Mutating a minibinder against the ferric uptake regulation protein

The target was the ferric uptake regulation protein from Pseudomonadota.

Target sequence: MEQRLASATEHCAARGAQLTPQRAEVLELLLRRGGQAKAYDLQGDMQARHGRIAPTTVYRALDFLQEHHLVHKVDATNTFVVCDHAEHDHPTLLLICTRCGRVEEVHDADALKPLLAMVTQRDFATQAVEVKCICAACAPTAASMD

Starting minibinder: SEDDDDDLSPEEIFQLAKKIVEKNYSERRADKFLRALEEILQSNGDEDKEERAEKFDDILLKFMKELDEDDEEDDE

Predicted starting complex, target first:
Amino acid sequence: MEQRLASATEHCAARGAQLTPQRAEVLELLLRRGGQAKAYDLQGDMQARHGRIAPTTVYRALDFLQEHHLVHKVDATNTFVVCDHAEHDHPTLLLICTRCGRVEEVHDADALKPLLAMVTQRDFATQAVEVKCICAACAPTAASMD
Amino acid sequence: SEDDDDDLSPEEIFQLAKKIVEKNYSERRADKFLRALEEILQSNGDEDKEERAEKFDDILLKFMKELDEDDEEDDE
């Protein structure tokens, strides 16, 4: 925990930004939940620790974390996911299970190269790729996919 | 923990809340929350800053809970 937060602090500082205690706490709470959570979950966690917390406080911290590539918002599930590699020059590839909501970041992006080349050829720059799929835990019921 | 939200005016809180709702809902779904936020902003004068901020928070908490429940999509 401490090492991950210190690394995030250094990452923000290298970008000319400050990971304030409040921003670091939101990141910590995400990490304690297994690296993903909805804003409402984080709101509850913050209120359990501090009493009343304005929802705008939580959203502004999440906006900061996204801006600095420490967190990615999965639009399909409105879930915030910690990025293991805070690389601002590499697209994020996320596998999202549509049955259980599990999200996995893929770090071997060689398979993405043809897709990224096609996107660049059309004068777009890829920032993230979200793949809706069925995870292994849900796969035994794939034939009856409700 | 300190300076992000500490001394926001009701107008500033309203603009942040409006942006959050609009970013996460279609125009149709957002309308009820935006109207509630606007009503709080226009409720005059007698409420202190803290009391009005509390009302904004209540609306946003309802929004956040409803957003959490929308994964299944509304079948009604």
């Amino acid at each position: 925990m401490e090492q991950r937060l210190a690394s995030a602090t250094e990452h923000c500082a290298a970008r000319g930004a400050q990971l304030t205690p409040q921003r670091a706490e939101v990141l910590e709470l995400l990490l304690r939940r297994g690296g993903q959570a909805k804003a409402y979950d984080l709101q509850g966690d913050m209120q359990a620790r501090h009493g009343r917390i304005a929802p705008t406080t939580v959203y502004r911290a999440l906006d900061f974390l996204q801006e600095h590539h420490l967190v990615h918002k999965v639009d399909a599930t409105n879930t915030f996911v910690v990025c293991d590699h805070a690389e601002h020059d590499h697209p994020t590839l996320l596998l999202i299970c549509t049955r259980c909501g599990r999200v996995e970041e893929v770090h071997d992006a060689d398979a993405l190269k043809p897709l990224l080349a096609m996107v660049t050829q059309r004068d777009f720059a890829t920032q993230a790729v979200e793949v809706k799929c069925i995870c292994a835990a849900c796969a035994p019921t794939a034939a009856s996919m409700d | 923990s300190e300076d992000d939200d500490d001394d926001l005016s009701p107008e500033e809180i309203f603009q942040l809340a409006k942006k959050i709702v609009e970013k996460n809902y279609s125009e149709r779904r957002a309308d009820k929350f935006l109207r509630a936020l606007e009503e709080i902003l226009q409720s005059n004068g007698d409420e202190d800053k803290e009391e009005r901020a509390e009302k904004f928070d209540d609306i946003l908490l309802k929004f956040m809970k409803e957003l959490d429940e929308d994964d299944e999509e509304d079948d009604e």

All structures and changes in binding described here came from computation, and none was measured in an experiment.

The first trial was L67M, and computed binding went down. L67, in the binder's third helix, had rested against the target's N78. Methionine kept that contact and added a backbone hydrogen bond to the same residue, so the contacts alone did not explain the decline. The starting sequence remained the working design.

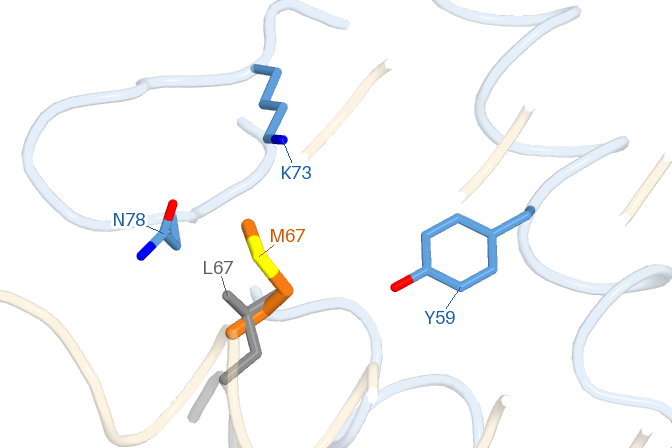
L67M beside target Y59, K73 and N78, with the old side chain in gray, the new one in orange and the target's residues in blue. Each close-up shows one of several predicted models, with close polar atoms joined by dashes; only those that persist from model to model count as bonds in the text.

D5Y left computed binding essentially unchanged. D5, in the loop at the binder's N terminus, had made a hydrogen bond to target T57 and a salt bridge to target R60. Tyrosine gave up both and lay against the target's A54 and T56 instead. Elsewhere, binder D68 gained a contact with target Y40, while binder L16 lost one with T56. The polar contacts lost and the packing gained may have roughly canceled, and the mutation was not kept.

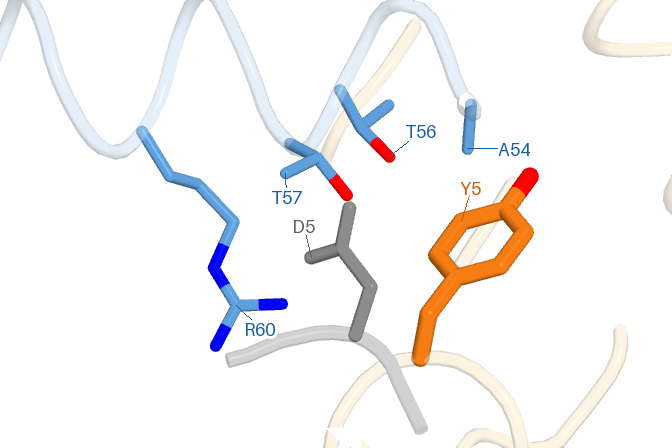
D5Y with target A54, T56, T57 and R60.

With D68A, the modelled interface improved. The third-helix aspartate had leaned on target K38 and formed a salt bridge with it, but it also sat close to the target's negatively charged D41. Alanine lost the salt bridge, kept a backbone hydrogen bond to K38 and settled against target Y40. Binder D4 also picked up a contact with target R60. Relief from the like charge, along with a small nonpolar group next to the aromatic ring, probably outweighed the lost ion pair. D68A became part of the working design.

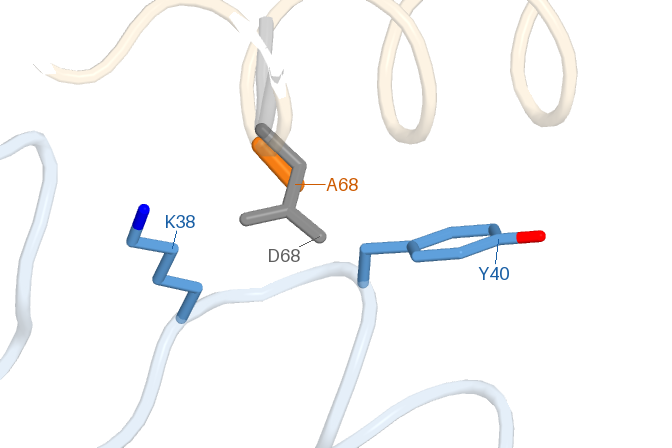
D68A with target K38 and Y40.

F63I+L67T+A68W was predicted to destabilize the complex severely. Isoleucine only grazed target Y59, as phenylalanine had, but T67 no longer held target N78, and W68 kept neither of alanine's contacts with target K38 and Y40. Binder D4 and E54 also let go of target R60 and R52, respectively. Tryptophan may have been too bulky for the spot, although its effect could not be separated from those of the other mutations. The set was discarded.

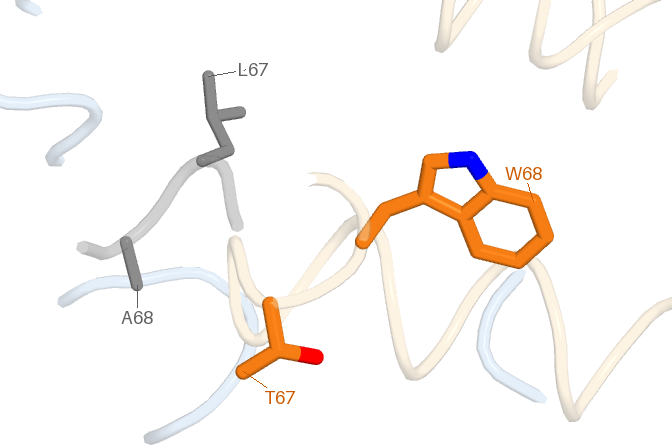
A68W and L67T, with the old binder laid onto the new pose and no target residue close enough to draw.

L67D alone sent computed binding sharply down and was rejected. Aspartate still touched target N78, but the binder lost the contact between its D4 and target R60, and its E54 and D57 both lost their hold on target R52. A charged group is costly to shield from water, which may have made it a poor substitute for leucine. Since nonpolar methionine had also fallen short, leucine's branched shape seemed to matter as well.

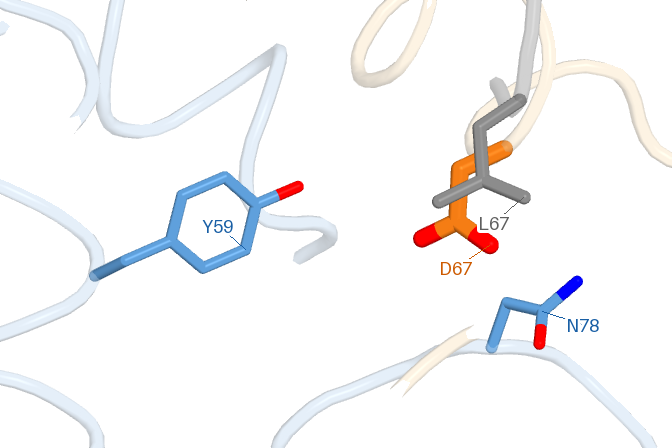
L67D with target Y59 and N78.

A17N was predicted to be harmful. A17, in the binder's first helix, had made no lasting contact with the target, and asparagine merely brushed target T56. Binder L60 gained contacts with target T56 and Y59, and binder D71 came to lie against target K38, so the contacts offered no clear reason for the result. One possibility was that asparagine, a much poorer helix former than alanine, unsettled the helix. The alanine stayed.

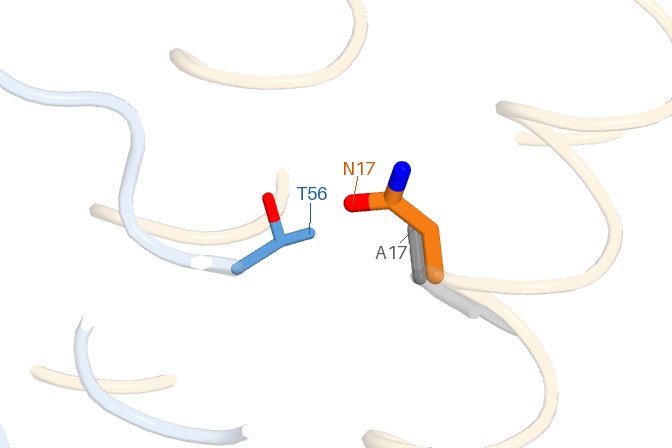
A17N with target T56.

The modelled interface also deteriorated with L16R. This first-helix leucine had sat against target T56. Arginine abandoned that contact and brought a positive charge close to the target's R60, while the contact between binder D4 and R60 and the salt bridge between binder D57 and target R52 both disappeared. Repulsion between the arginines was a likely contributor, and the working design kept its leucine.

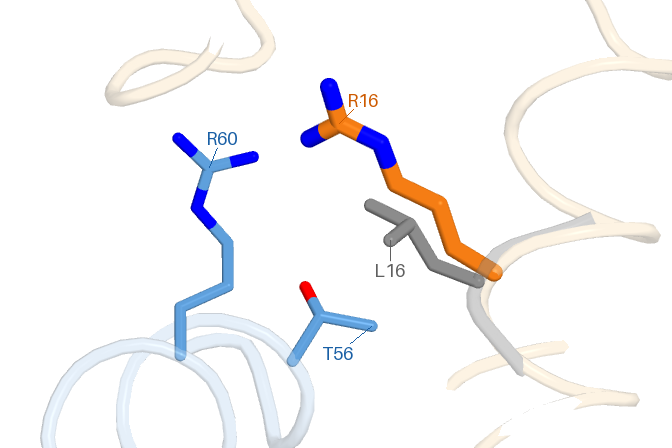
L16R with target T56 and R60.

F63P+M64V+L67W was predicted to be very harmful, though the complex could not be modelled reliably enough to read new contacts. In the working design, F63 lightly touched target Y59, M64 nestled among target A39, Y40, Q43, P55 and Y59, and L67 met target N78. Proline tends to break a helix, valine has less reach than methionine, and tryptophan needs more room than leucine. Any of these could have contributed, and none was carried forward.

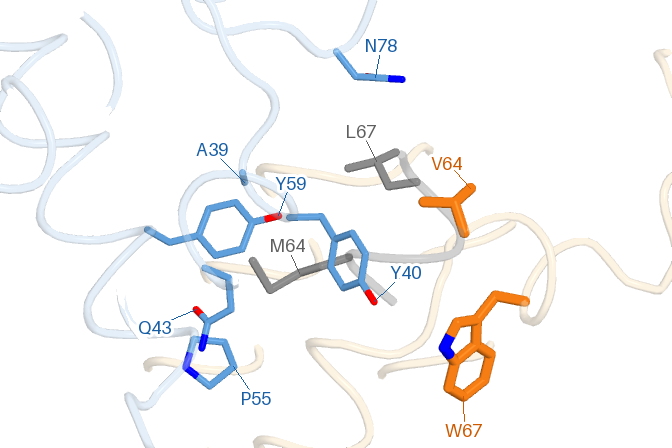
M64V and L67W, with the variant laid onto the earlier design's pose, beside target A39, Y40, Q43, P55, Y59 and N78.

Computed binding fell steeply with L16E+D57S+F63W. E16 kept the contact with target T56 and formed a salt bridge with target R60, and W63 engaged target Y59 more fully than phenylalanine had. In the third helix, however, S57 retained only target P55, losing aspartate's contact with target A54 and its salt bridge to R52. Binder D4 also left R60. The loss at position 57 or the bulk of tryptophan may have been responsible, but the trial could not tell them apart. The working design was unchanged.

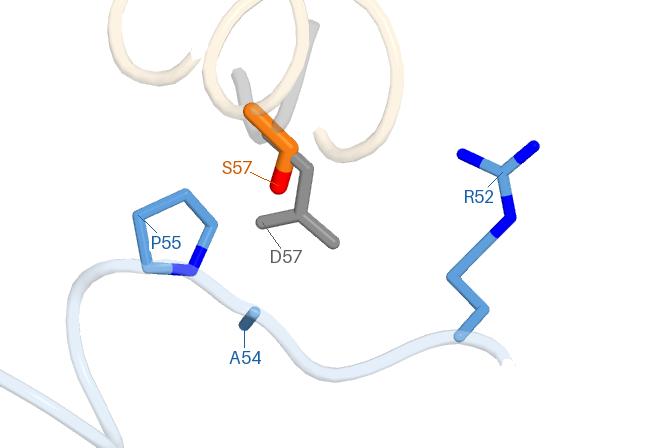
D57S with target R52, A54 and P55.

K65Y+L67Y+A68V was predicted to destabilize the complex greatly, although the placement of the binder was too uncertain to trust any new contacts. K65 and A68 had both lain against target Y40, A68 had hydrogen bonded through the backbone to target K38, and L67 had touched target N78. Two aromatic rings and a beta-branched valine may have crowded this short stretch of helix. The combination was dropped.

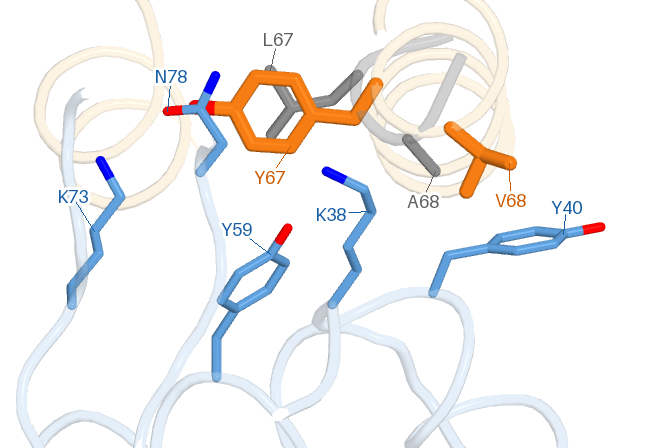
L67Y and A68V with target K38, Y40, Y59, K73 and N78.

L8M+Y25A+D75Q was predicted to be helpful. All three positions lay in binder loops. L8 had just grazed target R60, Y25 and D75 had no persistent contact with the target, and none of the replacements had one either. Binder D4 and E54 even lost their respective contacts with target R60 and R52. The contacts therefore did not explain the gain, which may have come from the binder's own conformation or its slightly reduced negative charge. No single mutation could be credited, and all three joined D68A in the working design.

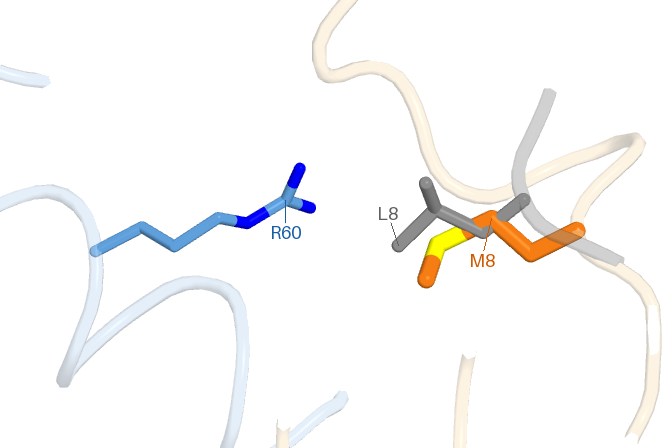
L8M with target R60.

The modelled interface deteriorated badly with I20M+N24F+K65Y. In the first helix, I20 had spanned target T56 and Y59, whereas methionine reached only Y59. N24 had touched target Y59 and K73 and hydrogen bonded to K73. Phenylalanine kept those neighbors and added target F80, but its hydrogen bond to K73 ran through the backbone. Y65 stayed against target Y40, and binder K23, F63 and M64 gained contacts with target D63, Y59 and V58, respectively. The added packing may have failed to repay the loss of T56 and of asparagine's polar side chain. The mutations were not adopted.

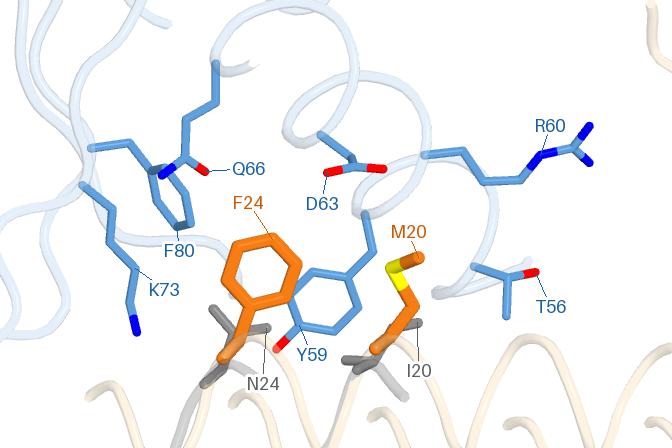
N24F and I20M with target T56, Y59, R60, D63, Q66, K73 and F80.

D4E+I20L+F63V was likewise predicted to be strongly harmful and was set aside. E4 skimmed target R23 and R60, where aspartate had no stable contact, and V63 stayed as marginal to target Y59 as phenylalanine had been. L20, like methionine before it, held Y59 but lost target T56, and binder M64 again picked up target V58. The repeat suggested that isoleucine's branching suited the space between T56 and Y59, though neither replacement was tried alone.

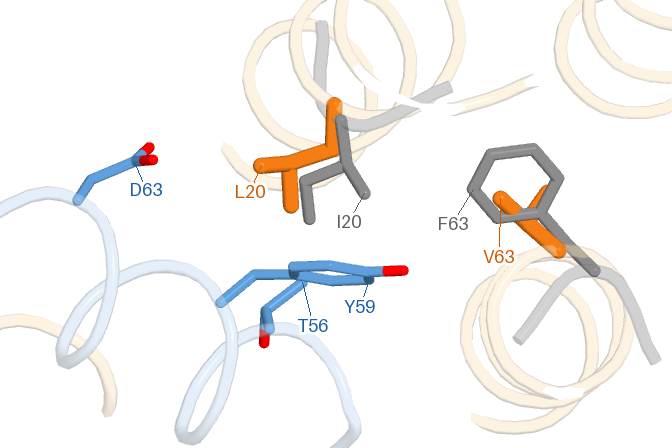
I20L and F63V with target T56, Y59 and D63.

Computed binding went down with L16F+D57N+L60M. L16 by then only brushed target T56, and phenylalanine lay against both T56 and R60. N57 kept aspartate's contacts with target A54 and P55, M60 kept leucine's with P55, and binder E54 gained a salt bridge to target R52. With contacts preserved or added, the cause was unclear. The working design stayed as it was.

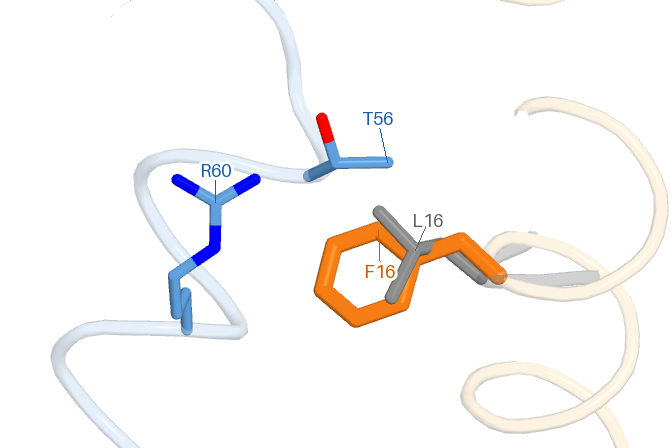
L16F with target T56 and R60.

D3Q+M64I+K65L was predicted to destabilize the complex substantially. Q3, in the N-terminal loop, came within glancing reach of target R60, which aspartate had not held, and L65 took over lysine's contact with target Y40. The clearest change was at position 64, where isoleucine kept target A39, Y40 and Y59 but lost Q43 and P55. A shorter, branched side chain apparently could not fill the space as methionine did, which may have driven the result. None of the mutations was retained.

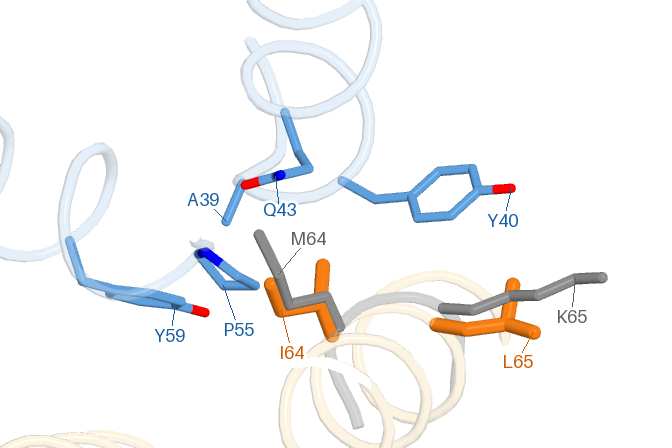
M64I and K65L with target A39, Y40, Q43, P55 and Y59.

With L61A+F63L+M64N, computed binding dropped a long way. L61 had covered target Q43 and P55, but alanine scarcely reached P55, and L63 lost the faint contact with target Y59. N64 touched target Y40 and Y59 and hydrogen bonded to Q43 and Y59, while giving up methionine's packing against A39, Q43 and P55. Binder K23 gained a backbone hydrogen bond to target K73. The new hydrogen bonds seemingly could not replace the nonpolar surface removed, and this set was rejected too.

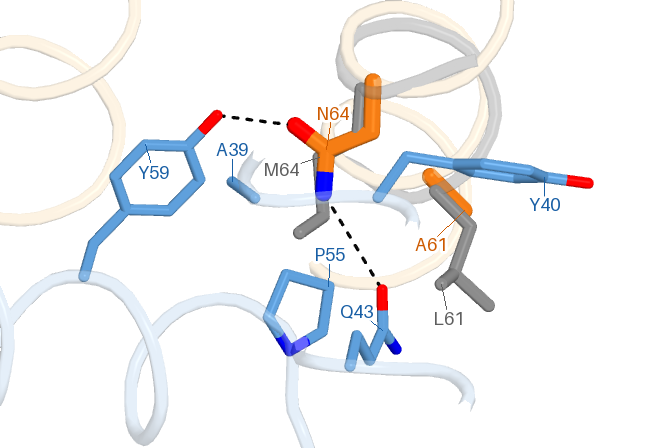
M64N and L61A with target A39, Y40, Q43, P55 and Y59.

The best design overall was the starting sequence with L8M+Y25A+D68A+D75Q. Its computed binding was far above that of the start, and its interface was predicted with confidence.

Final minibinder: SEDDDDDMSPEEIFQLAKKIVEKNASERRADKFLRALEEILQSNGDEDKEERAEKFDDILLKFMKELAEDDEEDQE

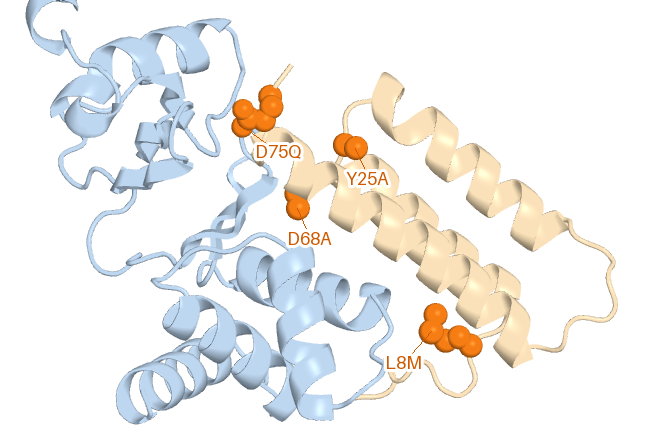
The whole final complex, with the target in pale blue, the binder in pale orange and the side chains that differ from the start as orange spheres.

Against this target, the predictions favored a nonpolar center on the binder's third helix. Long, flexible M64 lay among target A39, Y40, Q43, P55 and Y59, supported by L60 and L61 over P55, D57 beside A54 and P55, and K65 against Y40. From the binder's first helix, beta-branched I20 spanned target T56 and Y59. Polar residues lined the edges, with binder N24 hydrogen bonding to target K73, and binder K23 and D71 pairing with target D63 and K38, respectively. Most of these preferences were tentative, since they rested on the modelled contacts or on mutations made in groups.

The firmest preferences came from single mutations. The predictions favored small, neutral alanine over aspartate at binder position 68, near target Y40 and D41. They also favored leucine over methionine or aspartate at 67, and alanine over asparagine at 17. They argued against like charges close together, as with arginine at binder position 16 beside target R60, and, less directly, against shortening M64, crowding positions 65 to 68 or replacing F63. An added hydrogen bond or contact was not by itself enough to raise computed binding.